Designing a minibinder for translation initiation factor IF-1

How can a small helical protein grip a surface where acidic, basic and nonpolar side chains lie close together? Covering the nonpolar groups must not leave charges stripped of water and without partners. That is the problem posed by this patch of strands, loops and helix on bacterial translation initiation factor IF-1.

The target: MQKRDEIEIEGKVIDVLPNTLFRVEIEKSLDVPELVGRVILCHISGKMRMHYIRLLEGDRVRAEMSPKYDLDKGRITFRLK

The starting binder, 71 residues long: SNFDEVARKYQPQFNLIYETFKENPGKTLREVFEMVLKEDEEVRRAVEEHGDKEAFHAPLIAFVEDIEDNQ

Here is the predicted structure of the unmutated complex.
């Protein structure tokens, strides 16, 4: 089985929610530009959880969307600022 | 709460959902989760105890990601 097809995006954390969830507004999506402007619900990656990375409103992030899991969800993989 | 703690606490329910997901390659994980939630009492109880469907679904995705990323 091939790995997940992932869509890479960059965005801004606009809400910090309970249970380590975040609303991210997509600012860049080179592979699927139509996603720009959408707000998706994200969790942080296992690596970021292991390193206890904390995100705040206004932080810019890189995230991945995996349509085979959920069309409106993403995984934050890197804090850009 | 910590996603790793949630996955340990609800591991049987997460395993059932993931096994069902593998058996249904035409469905998204969300669709399988909704299907199992409708049919399985233990999963319904786990979701109610944890909070709601969205709060349960995010650590479930992370659980599946960890498994599939390491295969």
């Amino acid at each position: 089985m091939q790995k997940r097809d992932e869509i890479e995006i960059e965005g801004k954390v606009i809400d910090v929610l309970p249970n380590t969830l975040f609303r991210v507004e997509i600012e860049k999506s080179l592979d699927v530009p139509e996603l720009v402007g959408r707000v998706i619900l994200c969790h942080i990656s296992g690596k970021m959880r292991m390193h206890y990375i904390r995100l705040l409103e206004g932080d810019r992030v890189r995230a991945e969307m995996s349509p085979k899991y959920d069309l409106d969800k993403g995984r934050i993989t890197f804090r850009l600022k | 709460s910590n996603f790793d703690e949630v996955a340990r606490k609800y591991q049987p329910q997460f395993n059932l959902i993931y096994e069902t997901f593998k058996e249904n390659p035409g469905k998204t994980l969300r669709e399988v989760f909704e299907m199992v939630l409708k049919e399985d009492e233990e999963v319904r109880r786990a979701v109610e105890e944890h909070g709601d469907k969205e709060a349960f679904h995010a650590p479930l995705i992370a659980f599946v990601e960890d498994i599939e990323d390491n295969q």

All structures and binding effects here are computed, and none has been tested by experiment. Each variant edits the baseline, the best binder so far.

1. Problem: Binder loop residue Asn2 has no steady target contact. Is binding lost with Asn2→Ser? Solution: No, it is predicted to be preserved. Serine only grazes target Thr20, apparently too little to matter, and the baseline stays.

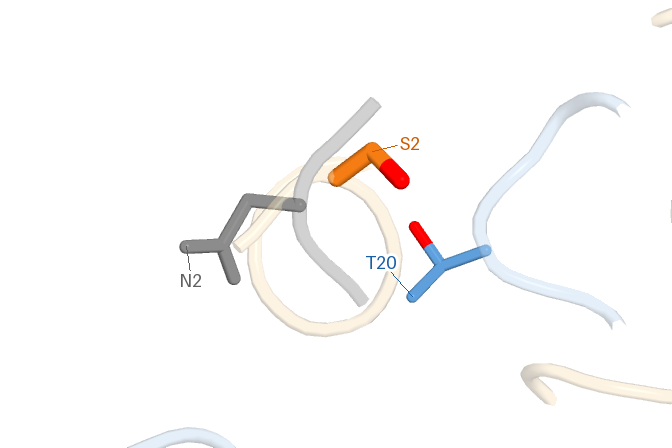
Asn2→Ser near target Thr20, with the old side chain gray, the new one orange and target residues blue. Throughout, dashed lines are the polar contacts of just the one model drawn; the text follows the consensus of the predictions, so the two can differ.

2. Problem: Phe21, in binder helix 1, rests against target Tyr69. In brief, what is the expected effect of Phe21→Ala? Solution: It is expected to diminish binding. No reliable bound arrangement emerges, perhaps because a methyl group cannot replace an aromatic ring against tyrosine. Phenylalanine stays.

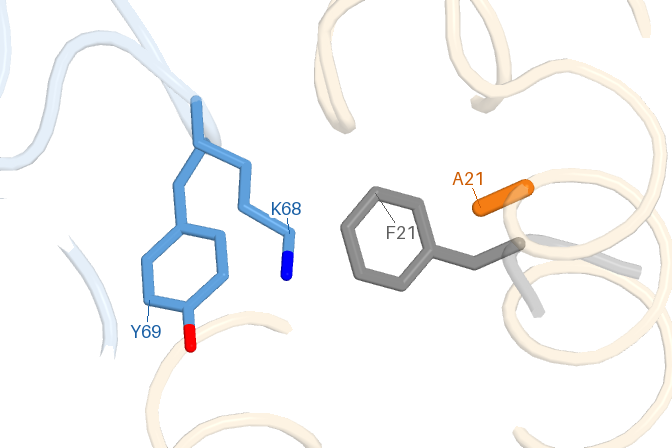
Phe21→Ala with target Lys68 and Tyr69.

3. Problem: In binder helix 4, His57 hydrogen-bonds to target Asp70 and Lys73, while Asp69 forms salt bridges with target Arg4 and Arg75. How would you characterise His57→Gln with Asp69→Tyr? Solution: Very unfavourable: predicted binding suffers greatly, and both edits are dropped. The binder cannot be placed with confidence. Losing the salt bridges may contribute, but the edits cannot be judged separately.

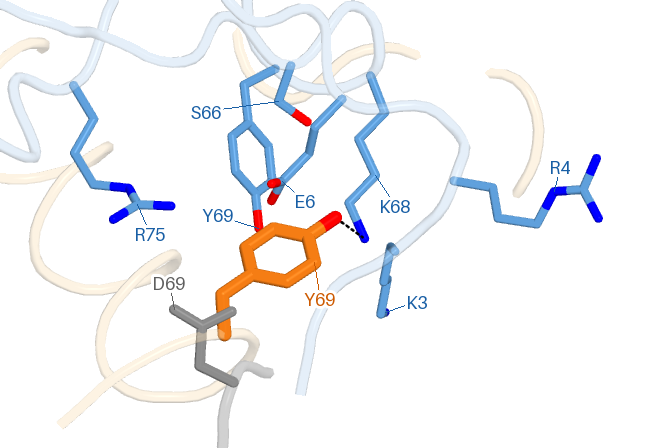
Asp69→Tyr amid target residues including Arg4 and Arg75.

4. Problem: Ala62, in binder helix 4, lightly brushes target His43 and Arg49. Does Ala62→Ile gain or lose affinity? Solution: It loses predicted affinity, so alanine stays. The modelled complex is uncertain; possibly a branched side chain needs more room than this spot offers.

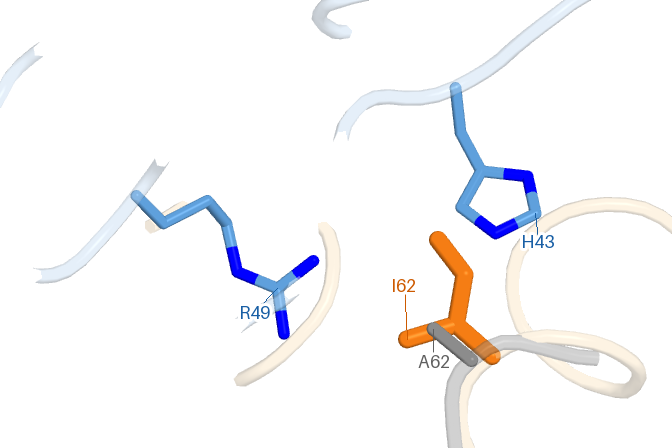
Ala62→Ile beside target His43 and Arg49.

5. Problem: Glu65, in binder helix 4, hydrogen-bonds to target His43, lies against target Tyr69 and pairs with target Arg75. Might Glu65→Trp bind more poorly? Solution: No; it is predicted to bind far better and becomes the baseline. Tryptophan hydrogen-bonds to target Glu6 and nestles among target Glu6, His43, Glu64, Met65, Ser66, Tyr69 and Arg75. Burying its broad ring probably outweighs the lost salt bridge. Nearby, binder Asp66 picks up target Arg75.

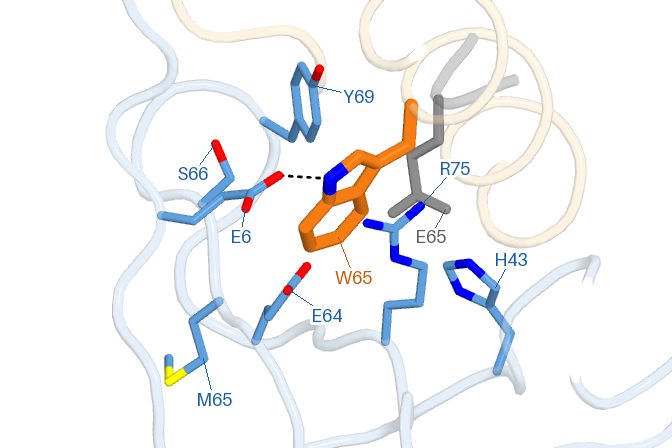
Glu65→Trp among target Glu6, His43, Glu64, Met65, Ser66, Tyr69 and Arg75.

6. Problem: Arg30, in binder helix 2, makes a backbone hydrogen bond with target Tyr69 and a salt bridge with target Asp70; binder Trp65 covers the patch just described. Would Arg30→Ser with Trp65→Asn leave binding unaffected? Solution: No, predicted binding drops steeply, and the baseline stands. No convincing complex forms. Removing the large ring is a plausible cause, although the lost arginine may also matter.

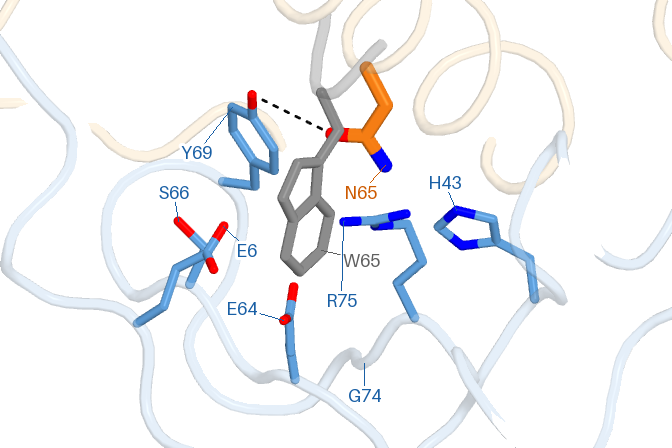
Trp65→Asn with target residues including Glu6, His43, Tyr69 and Arg75.

7. Problem: Binder loop residue Gly26 has no lasting target contact, and binder His57 now touches and hydrogen-bonds to target Asp70. Is binding lost with Gly26→Asn and His57→Leu? Solution: No, a gain is predicted, and both edits carry forward. Binder Asn26 still finds no steady partner, while Leu57 leans on target Lys73. Lysine's hydrocarbon stem may suit leucine, though neither edit is tested alone.

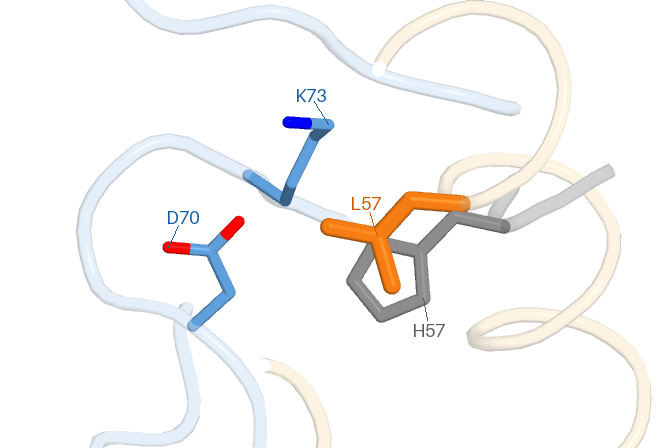
His57→Leu beside target Asp70 and Lys73.

8. Problem: Leu29, in binder helix 2, touches target Tyr69 and shares backbone hydrogen bonds with target Lys68 and Tyr69. Asp66, in binder helix 4, pairs with target Arg49. What should we expect from Leu29→Tyr with Asp66→Gln? Solution: Binding is expected to diminish sharply, so neither is kept. The binder's placement becomes unreliable. Crowding by tyrosine, loss of the charge pair, or both could be responsible.

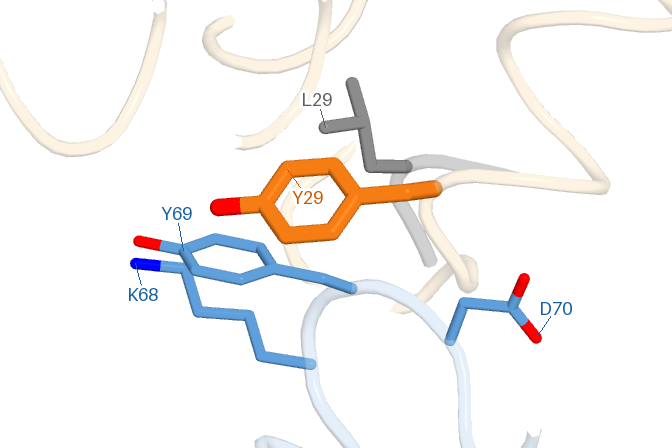
Leu29→Tyr, laid onto the earlier design's pose, with target Lys68, Tyr69 and Asp70.

9. Problem: Ile61, in binder helix 4, sits against target Tyr69 and Lys73. How would you characterise Ile61→Gln? Solution: Strongly unfavourable: modelled binding suffers badly, and isoleucine stays. Glutamine keeps target Tyr69 but loses Lys73, and binder Glu68 stops pressing against that tyrosine. A polar amide probably fills this space less well than a branched hydrocarbon.

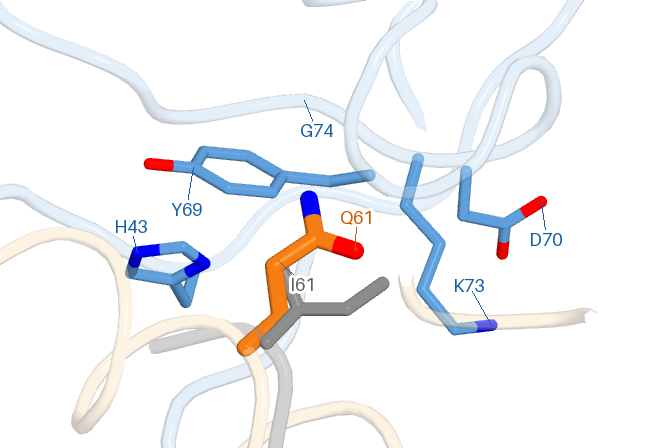
Ile61→Gln with target residues including Tyr69 and Lys73.

10. Problem: In the present baseline, binder Asn2 touches target Asn19. Does Asn2→Ser gain or lose affinity here? Solution: It gains predicted affinity and is kept. Serine hydrogen-bonds to the backbone of target Asn19. The same edit is neutral in variant 1, which suggests that the intervening edits bring this loop within reach of a partner.

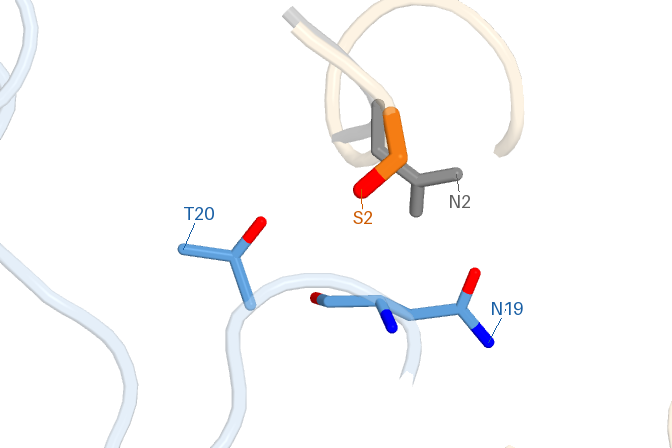
Asn2→Ser near target Asn19 and Thr20.

11. Problem: Glu68, in binder helix 4, forms a salt bridge with target Lys68 and both hydrogen-bonds to and lies against target Tyr69. Might Glu68→Ala bind more poorly? Solution: Yes, poorer binding is expected, and the baseline holds. Alanine merely skims target Arg4 and Tyr69, and binder Leu57 loses target Lys73. The missing reach and polar bonds probably explain the decline.

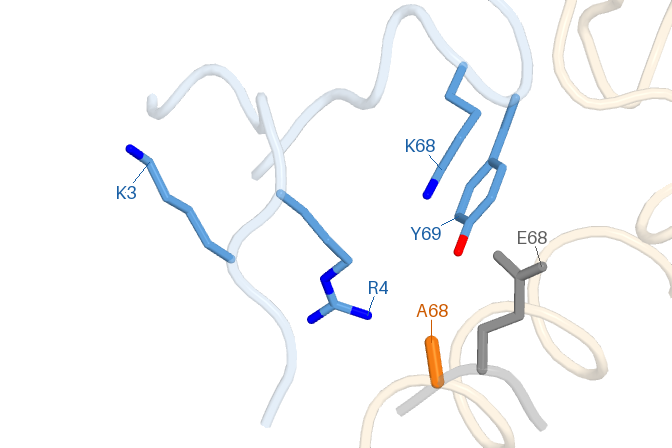
Glu68→Ala with target Lys3, Arg4, Lys68 and Tyr69.

12. Problem: Binder Glu68 again starts out engaging target Lys68 and Tyr69. Would Glu68→Asn leave binding unaffected? Solution: No, computed binding falls a long way, and the edit is discarded. Asparagine retains the hydrogen bond to target Tyr69 without the packing or salt bridge, so that bond alone seems insufficient. The contacts do not explain why it fares worse than alanine.

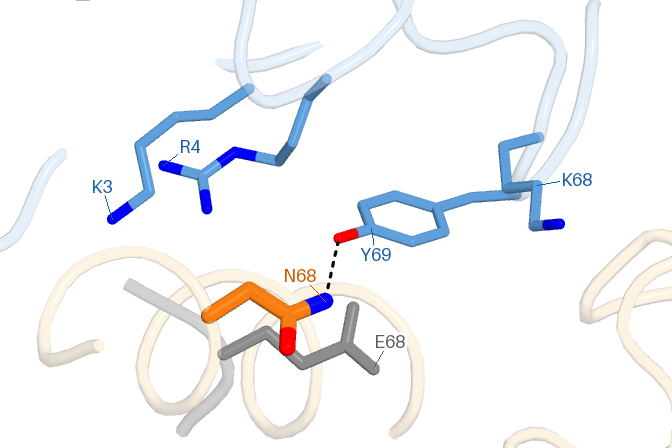
Glu68→Asn with target Lys3, Arg4, Lys68 and Tyr69.

13. Problem: Binder Trp65 hydrogen-bonds to target Glu6 and spreads over the patch around target His43, Tyr69 and Arg75. Is binding lost with Trp65→His? Solution: Yes, predicted binding declines severely, so tryptophan stays. Histidine keeps the hydrogen bond and still meets target Tyr69 and Arg75, but gives up the remaining packing. This points to broad coverage as tryptophan's main advantage.

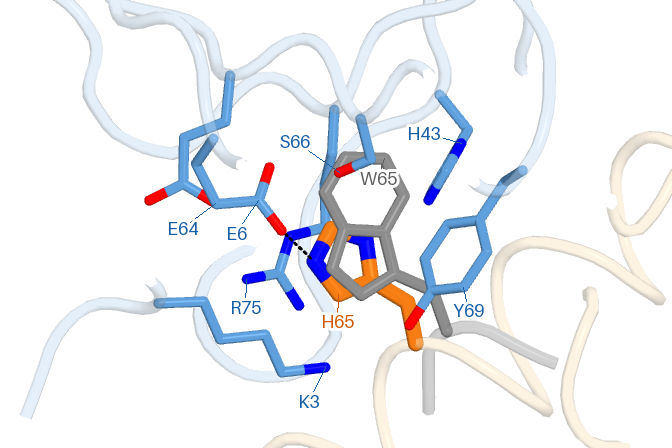
Trp65→His among target residues including Glu6, His43, Tyr69 and Arg75.

14. Problem: Binder Leu29 holds the backbone of target Lys68 and Tyr69 and touches that tyrosine. What is the expected effect of Leu29→Val? Solution: It is expected to diminish binding, and leucine stays. Valine makes the same contacts, and others appear elsewhere, so contacts do not explain the loss. Its weaker preference for helices is one possibility.

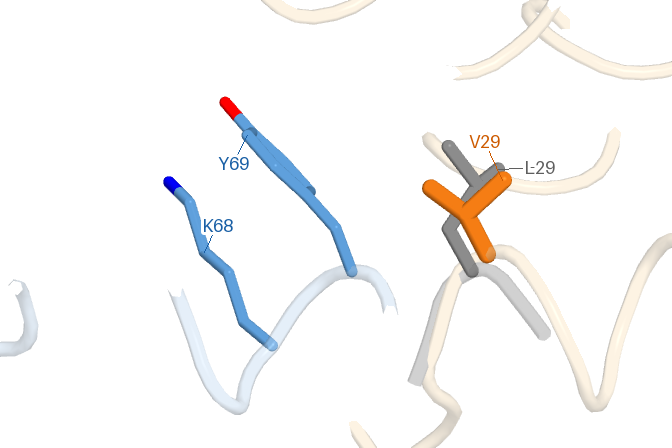
Leu29→Val beside target Lys68 and Tyr69.

15. Problem: Binder Glu68 bridges target Lys68 and Tyr69. How would you characterise Glu68→Asp? Solution: Unfavourable: predicted binding suffers, and glutamate remains. Aspartate keeps the salt bridge and hydrogen bond but no longer lies against target Tyr69. As with alanine and asparagine, binder Leu57 also loses target Lys73. Length appears to matter even when charge is conserved.

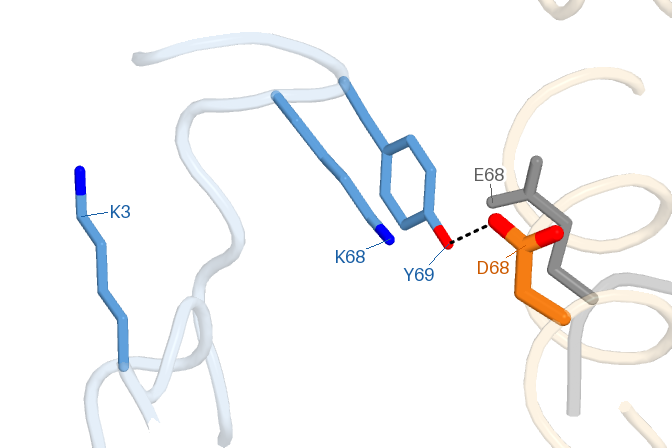
Glu68→Asp with target Lys3, Lys68 and Tyr69.

16. Problem: Neither Asp4, in binder helix 1, nor Pro59, in binder helix 4, consistently reaches the target. Might Asp4→Glu with Pro59→Leu bind more poorly? Solution: No; better binding is predicted, and both are kept. Binder Glu4 forms a salt bridge with target Arg49, binder Leu59 settles against target Asn19 and Leu21, and binder Ala58 gains target Leu41. Longer reach, added nonpolar contact and removing a helical proline could each help, but their shares are unknown.

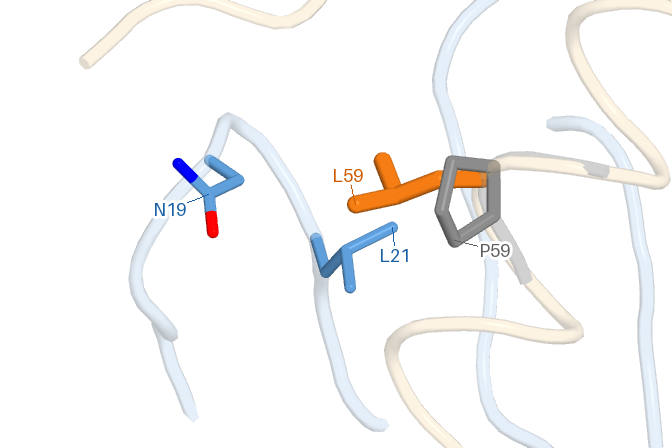
Pro59→Leu beside target Asn19 and Leu21.

Variant 16 is the best overall, predicted to bind far better than the start, with a confidently modelled interface. It carries Asn2→Ser, Asp4→Glu, Gly26→Asn, His57→Leu, Pro59→Leu and Glu65→Trp.

Its sequence: SSFEEVARKYQPQFNLIYETFKENPNKTLREVFEMVLKEDEEVRRAVEEHGDKEAFLALLIAFVWDIEDNQ

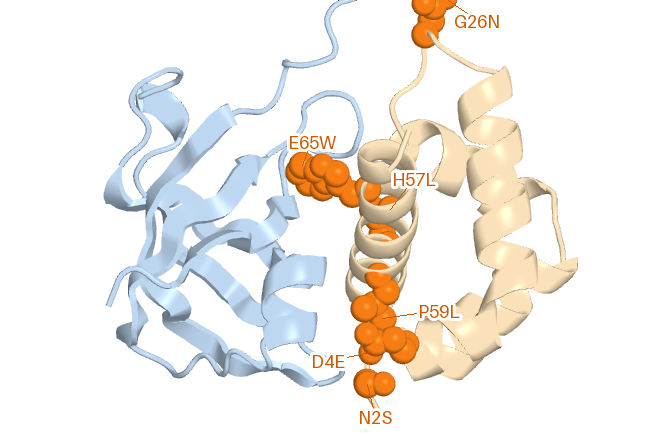
The final complex, with the target pale blue, the binder pale orange and side chains that differ from the start as orange spheres.

What, then, does this target want? The predictions favour a broad tryptophan ring at binder position 65, and binder Phe21, Leu29, Ile61 and Val64 as nonpolar company for target Tyr69, whose loop is held by backbone hydrogen bonds from binder positions 29 and 30. They favour glutamate at binder position 68, long enough to pair with target Lys68 while lying against Tyr69. On the weaker evidence of paired edits, they also favour binder leucines at 57 and 59, and acids at 4, 66 and 69 facing target arginines. Serine at binder position 2 helps only in some contexts. They disfavour shrinking binder residues 21, 29, 65 or 68, putting a polar amide at 61, or adding branched bulk at 62.